Client: The target is a peptidase YpeB-like protein from Micromonosporaceae: MTDAELIAIARARAAELGRTSLSDAEVEVLGPEAEVLLRDPRYARGGGLLVIIETATGTVLRVIPQL

The starting antibody Fv is: VH: EVQLVESGGGLVQPGGSLRLSCAASGFTLSRFIMNWVRQAPGKGLEWVGEILSKSDGGTTHYAESVKGRFTISRDDSKNSLYLQMNSLKTEDTAVYYCAREKINVFPRERGNRYEMPWGQGTTVTVSS VL: DIVMTQTPLSLSVTPGQPASISCKSSQSLVNDYGNTHLNWVLQKPGQSPQRLIYEVSNRDSGVPDRFSGSGSGTDFTLKISRVEAEDVGVYYCMQSFEELTFGQGTKLEIK

Predicted structure:
Amino acid sequence: MTDAELIAIARARAAELGRTSLSDAEVEVLGPEAEVLLRDPRYARGGGLLVIIETATGTVLRVIPQL
Amino acid sequence: EVQLVESGGGLVQPGGSLRLSCAASGFTLSRFIMNWVRQAPGKGLEWVGEILSKSDGGTTHYAESVKGRFTISRDDSKNSLYLQMNSLKTEDTAVYYCAREKINVFPRERGNRYEMPWGQGTTVTVSS
Amino acid sequence: DIVMTQTPLSLSVTPGQPASISCKSSQSLVNDYGNTHLNWVLQKPGQSPQRLIYEVSNRDSGVPDRFSGSGSGTDFTLKISRVEAEDVGVYYCMQSFEELTFGQGTKLEIK
């Protein structure tokens, strides 16, 4: 999966949680899984959403609010 | 294993300079806010400065007591953080720690999970 | 800068007895998402600092359940339900709402 596809999956999950201000995205692929960090550019700290995605399937494995 | 190892401490005269290093392993240092924190002998913890993640532009901020004298930098190719200390004063005498600022650490981070890993510290003594 | 004020600064406790440490911030530590960026850090004798509690009340991995944090906004408390010898050290509250600041520290001793 491309970074753009992973970000789109993460943003779809964020929208389900009412989080539409998370305009910044970072992606890191760690073997079979990807970490997509969605962040609100107003905050260097907290307020973000970390979405763990299985790269082979696009399945969201975990959603971890950034504290 | 997530690990931070400081080095470069030593004895230096007032007005001198010293460069501290913090070598990171088990995580990508540039993804995180990294902090320098110091502790003078018999005293509490004092924040020295930070460098924001690469995605936040790598912006640095400093405690007022060190502004203009200390510079934080990062070398992504070596996964290392630096503190350049100039115009040192006796009140800069302390153990210097680097610390990773993260609320949650992924279960898949290499080695032991550290929510906020700290190094072992390196001692700076500024004395005539 | 956000000022963090701890009380007491020193605490001497008989083993098995409870301990309580208070921390007050000069401004709210709550962001627009409801995160409250208050942490507790322990430095045991001769060791580097280590975080015990993040986001007011969440224990870091490996922290015994006798440690609990509570509070809201600007007023926070760390409690140890039954103090053990291994709990000796200096406890700091630390805000991470912005550039880090620490309380003065509370030295916990066994009497």

Consultant: Every structure and binding effect we discuss is computed rather than measured.

Client: Numbering sequentially along each chain, heavy Pro107 in CDR-H3 has no lasting target contact. Could you check whether Pro107 to Arg gives the target a stronger partner?

Consultant: Yes, a stronger predicted partner, which becomes the working design. Arginine forms salt bridges with target Glu33 and Glu35, makes a backbone hydrogen bond to Glu35, and lies against Ile52 and Ile64. Charge pairing probably helps, though the binding pose also shifts.

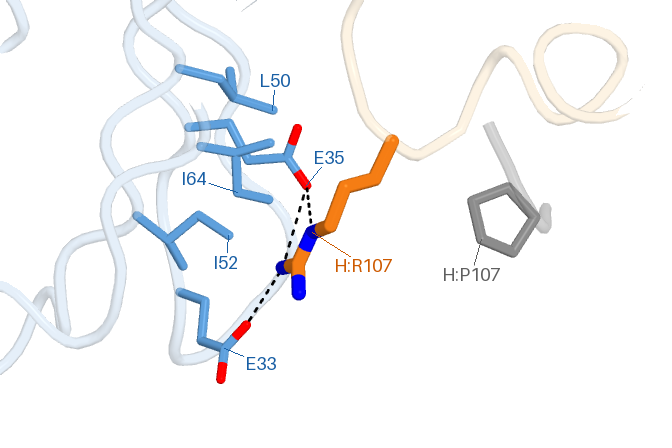
Heavy Pro107 (gray) to Arg (orange), with target Glu33, Glu35, Ile52 and Ile64 in blue. Here and below, any dashes link polar atoms that lie close in one sampled model; the discussion ignores those that don't recur across predictions.

Client: Heavy Arg110, in the same loop, also lacks a stable contact. Tell me plainly whether Arg110 to Leu helps or harms.

Consultant: It helps predicted binding and is carried forward. Leucine only grazes target Ile64. A nonpolar side chain may suit that neighbor, but so little contact hardly explains the gain.

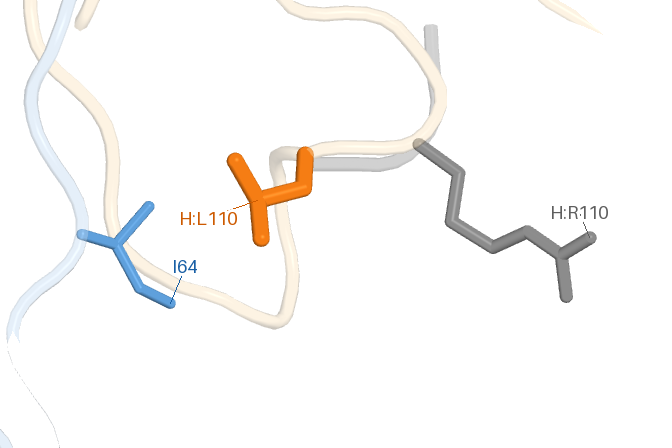
Heavy Arg110 to Leu, beside target Ile64.

Client: Heavy Asn104 in CDR-H3 sits against target Leu37, Arg39, Gly46 and Gln66 and hydrogen-bonds to the Gly48 backbone. Judge Asn104 to Phe: does binding drop?

Consultant: Yes, predicted binding drops. The ring keeps those neighbors and reaches target Ala44 and Arg45, but cannot make the Gly48 bond, which may matter more than extra packing.

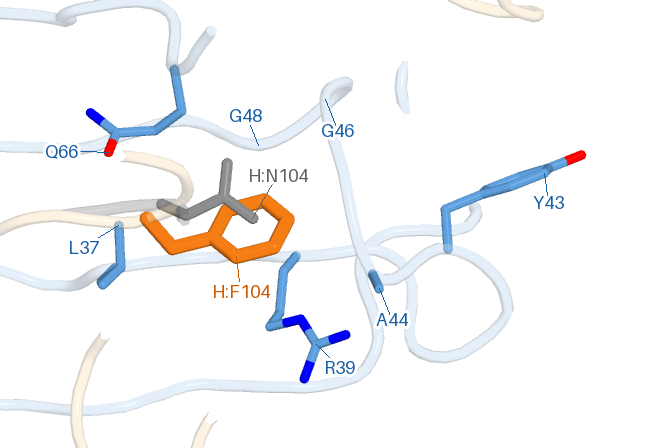
Heavy Asn104 to Phe, among target Leu37, Arg39, Gly48 and Gln66.

Client: Heavy Arg107 pairs with target Glu33 and Glu35. True or false: Arg107 to Tyr binds about as well as the working design?

Consultant: False; it is predicted to bind worse. Tyrosine keeps the backbone bond to target Glu35 and adds a hydrogen bond to Arg62, apparently too little to replace the salt bridges.

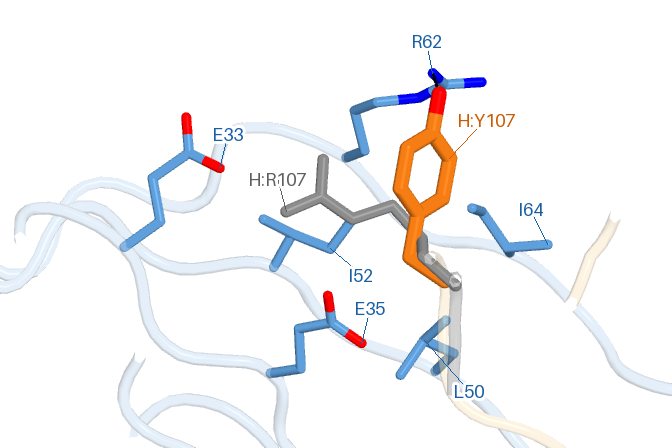
Heavy Arg107 to Tyr, with target Glu33, Glu35 and Arg62.

Client: Heavy Glu101 in CDR-H3 forms a salt bridge with target Arg45. If the working design acquires Glu101 to Trp, which way does binding move?

Consultant: Downward, the prediction says. Tryptophan still rests on target Arg45 but cannot balance its charge, the likely cost. Light Asn35 also loses hold of target Gly47 and Leu67.

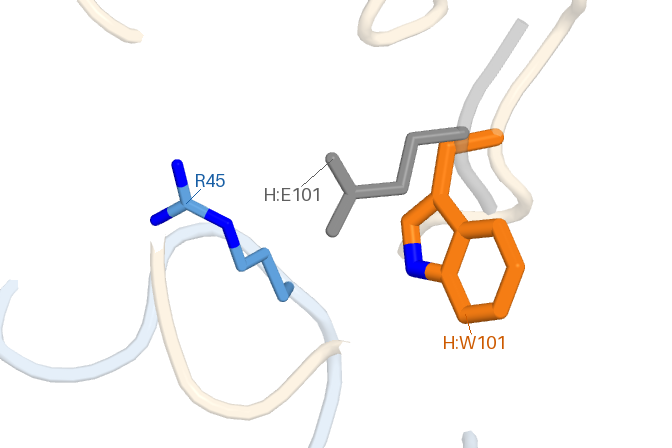
Heavy Glu101 to Trp, beside target Arg45.

Client: Light Tyr33 in CDR-L1 touches target Arg19, Leu22, Asp40, Tyr43 and Gly47, hydrogen-bonding to Asp40. Does Tyr33 to Thr make a stronger partner?

Consultant: No, a weaker one as modelled. Threonine reaches only target Arg19, and seems too short to cover this patch or bring its hydroxyl to Asp40.

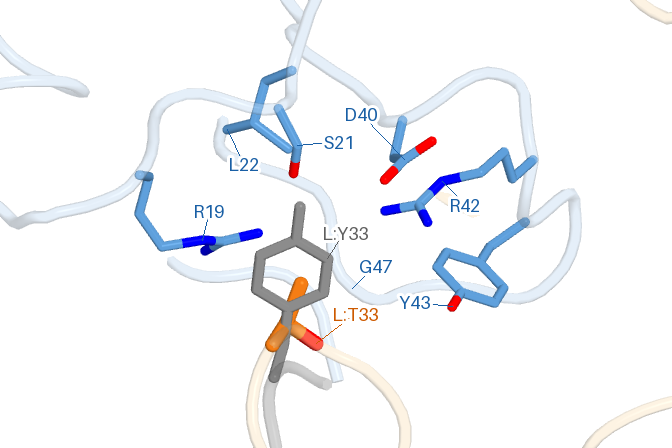
Light Tyr33 to Thr, with target Arg19, Leu22, Asp40 and Tyr43.

Client: Heavy Phe106 in CDR-H3 lies across target Glu26, Val27, Glu28, Glu35 and Leu37. Does Phe106 to Ser help or harm?

Consultant: It harms predicted binding greatly. Serine makes no lasting contact, and heavy Asn104 loses its contacts with target Leu37 and Gly48. The ring probably both covers the target's strands and steadies its own loop.

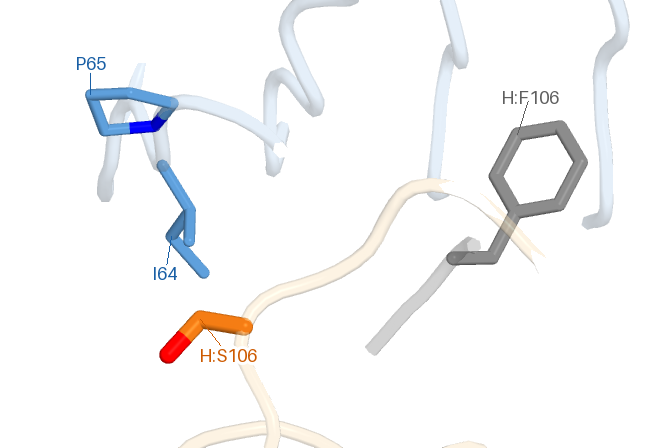
Heavy Phe106 to Ser, with target Ile64 and Pro65.

Client: Heavy Arg31 in CDR-H1 has a salt bridge to target Glu26. Does binding drop with Arg31 to Ile?

Consultant: No, computed binding holds steady, although isoleucine finds no stable contact. That salt bridge appears dispensable. The working design keeps arginine.

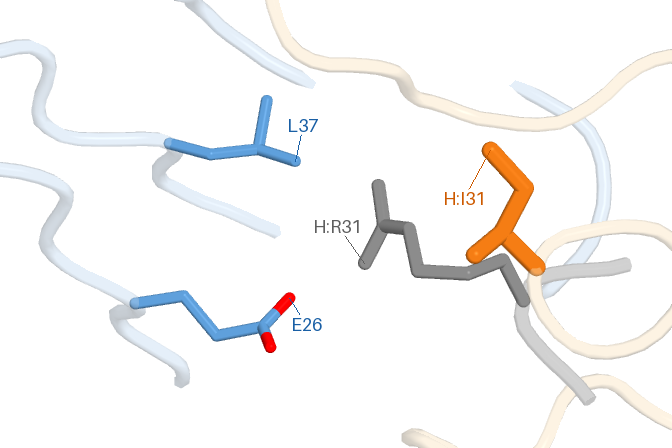
Heavy Arg31 to Ile, with target Glu26 and Leu37.

Client: Back to heavy Asn104 and its bond to the target's Gly48 backbone. My claim is that Asn104 to Tyr leaves binding about equal. True or false?

Consultant: False; predicted binding is worse. Tyrosine hydrogen-bonds to the backbone of target Tyr43 and Gly46 instead of Gly48. Both aromatic replacements lose that bond, suggesting the small amide fits this site better.

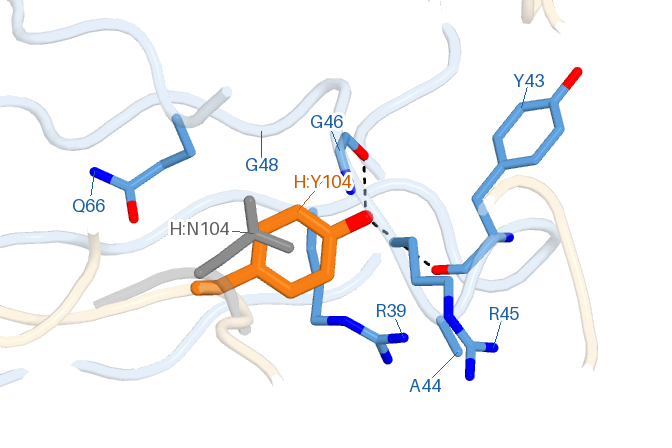
Heavy Asn104 to Tyr, among target Tyr43, Gly46 and Gly48.

Client: Suppose we mutate heavy Arg107 to Asn, again replacing the partner of target Glu33 and Glu35. Where does binding go?

Consultant: It is expected to fall. The backbone bond to target Glu35 and contact with Ile52 survive, but the salt bridges vanish. Together with the tyrosine design, this points to a need for positive charge.

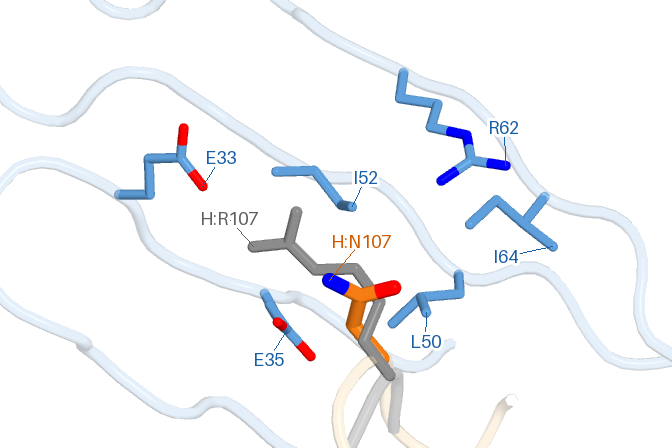
Heavy Arg107 to Asn, with target Glu33, Glu35 and Ile52.

Client: Heavy Tyr114 in CDR-H3 leans on target Leu67. Could you check whether Tyr114 to Ser gives a stronger partner?

Consultant: No, an equivalent one by prediction, so tyrosine stays. Serine gives up the contact with target Leu67, which apparently contributes little.

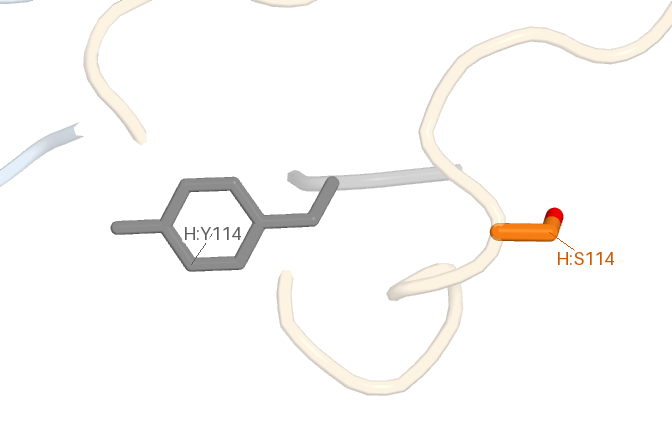
Heavy Tyr114 to Ser, with no target residue close enough to draw.

Client: Heavy Ser55 in CDR-H2 just brushes target Glu26 and Arg39. Plainly, does Ser55 to Thr help or harm?

Consultant: Neither, really, in the prediction. Threonine skims the same residues, and its extra methyl group seems to add nothing useful. Serine stays.

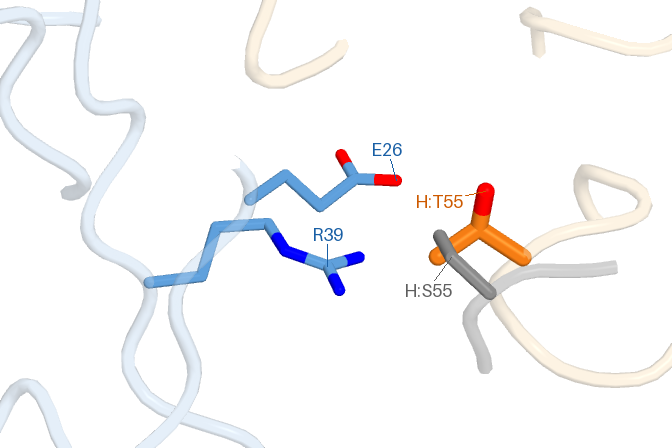
Heavy Ser55 to Thr, near target Glu26 and Arg39.

Client: Judge heavy Tyr114 to Asn, another mutation of the ring resting on target Leu67. Does binding drop?

Consultant: No, modelled binding holds. Asparagine also loses the contact, again suggesting that this ring is optional. The working design is unchanged.

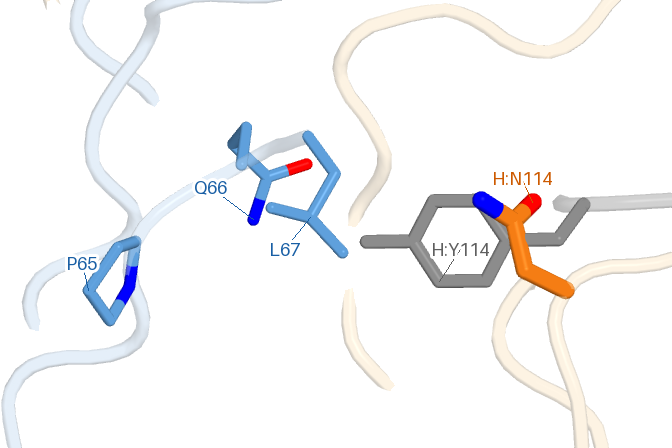
Heavy Tyr114 to Asn, with target Pro65, Gln66 and Leu67.

Client: Heavy Asp56 in CDR-H2 forms a salt bridge with target Arg39 but sits near target Asp24. True or false: Asp56 to Gln binds about equally?

Consultant: False; it is predicted to bind better and joins the working design. Glutamine trades the salt bridge for a hydrogen bond to the target's Ala44 backbone, while heavy Ser55 gains one to target Glu26. Relief of repulsion from Asp24 may also help.

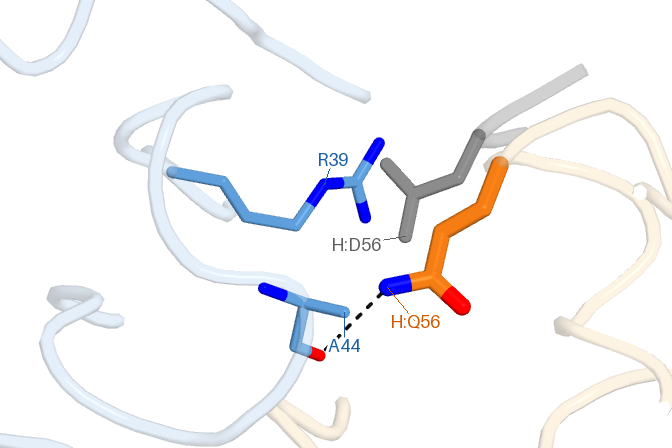
Heavy Asp56 to Gln, with target Arg39 and Ala44.

Client: Light Asp32 in CDR-L1 pairs with target Arg42 and hydrogen-bonds to Tyr43. Which way would Asp32 to Trp move binding?

Consultant: Downward, as computed. Tryptophan lies against both target residues without the salt bridge or hydrogen bonds. Bulk seems a poor substitute for those polar links.

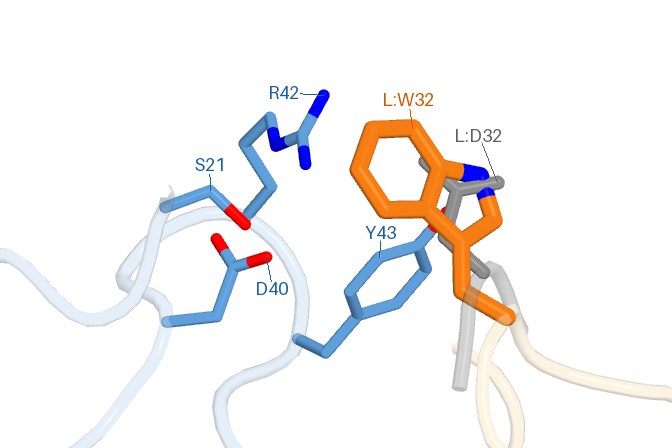
Light Asp32 to Trp, beside target Arg42 and Tyr43.

Client: Heavy Ile103 in CDR-H3 has only glancing contact with target Ala44, Gly46 and Gln66. Does Ile103 to Thr give a stronger partner?

Consultant: Yes, a stronger one by prediction, and it is kept. Threonine hydrogen-bonds to the target's Ala44 backbone, while heavy Lys102 and Asn104 gain bonds to the backbone of target Arg45 and Gly47, respectively. A smaller, polar residue probably lets the loops fit together better.

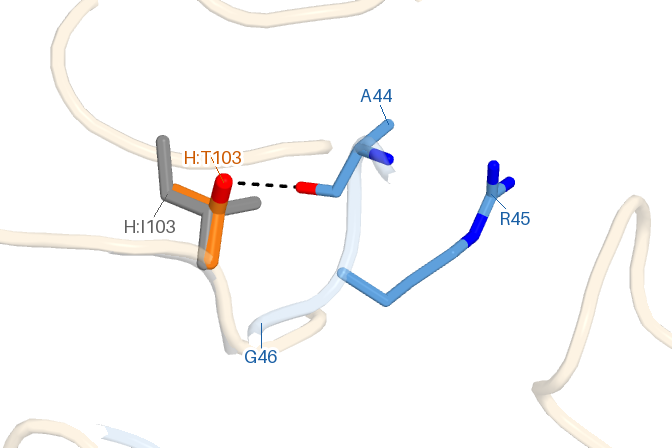
Heavy Ile103 to Thr, with target Ala44, Arg45 and Gly46.

Client: Light Tyr54, in the framework, scarcely reaches target Leu67. Does Tyr54 to Arg help or harm?

Consultant: Neither; predicted binding is about the same, and tyrosine stays. Arginine makes no lasting contact, and there seems little here to lose.

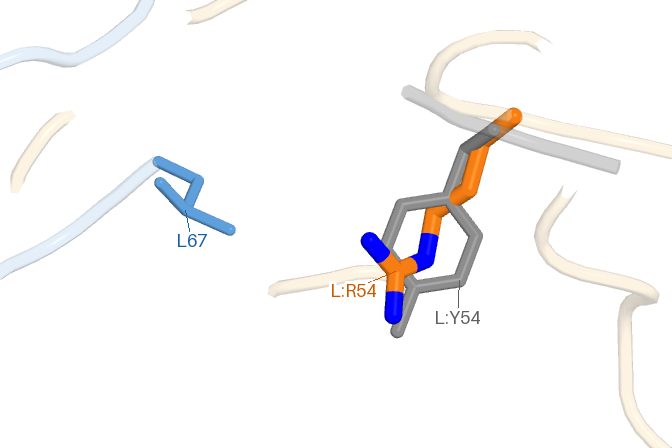
Light Tyr54 to Arg, near target Leu67.

Client: Which design ranks best overall?

Consultant: The one combining heavy Pro107 to Arg, Arg110 to Leu, Asp56 to Gln and Ile103 to Thr. It is predicted to bind far better than the start, with a confidently modelled interface: VH: EVQLVESGGGLVQPGGSLRLSCAASGFTLSRFIMNWVRQAPGKGLEWVGEILSKSQGGTTHYAESVKGRFTISRDDSKNSLYLQMNSLKTEDTAVYYCAREKTNVFRRELGNRYEMPWGQGTTVTVSS VL: DIVMTQTPLSLSVTPGQPASISCKSSQSLVNDYGNTHLNWVLQKPGQSPQRLIYEVSNRDSGVPDRFSGSGSGTDFTLKISRVEAEDVGVYYCMQSFEELTFGQGTKLEIK

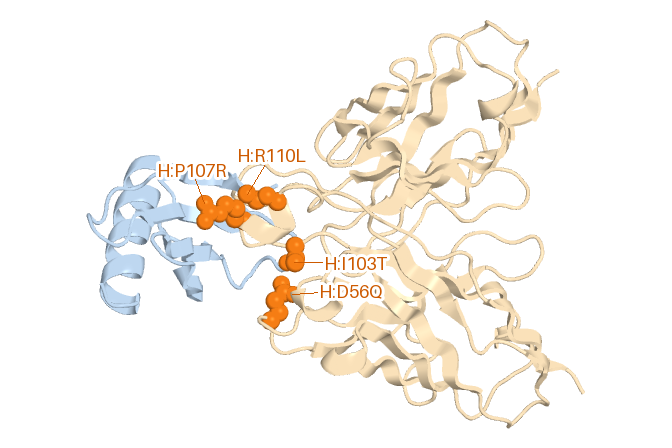
The final complex, with the target pale blue, the binder pale orange and the mutated side chains as orange spheres.

Client: So what does this target want from a binder?

Consultant: Along the target's strands, the predictions favor an aromatic ring at heavy 106, arginine at heavy 107 facing target Glu33 and Glu35, and leucine at heavy 110, which ends up against target Leu50 and Ile64. The target backbone from Ala44 to Gly48 favors neutral hydrogen-bonding partners: heavy Gln56, Thr103 and Asn104.

They also favor keeping the acids heavy Glu101 and light Asp32 opposite target Arg45 and Arg42, respectively, and light Tyr33 over the patch around target Asp40. Heavy 31, 55 and 114 and light 54 tolerate the replacements tried. The predictions argue against shrinking heavy Phe106 or light Tyr33, neutralizing heavy Arg107, or putting bulky rings in place of heavy Glu101, heavy Asn104 or light Asp32.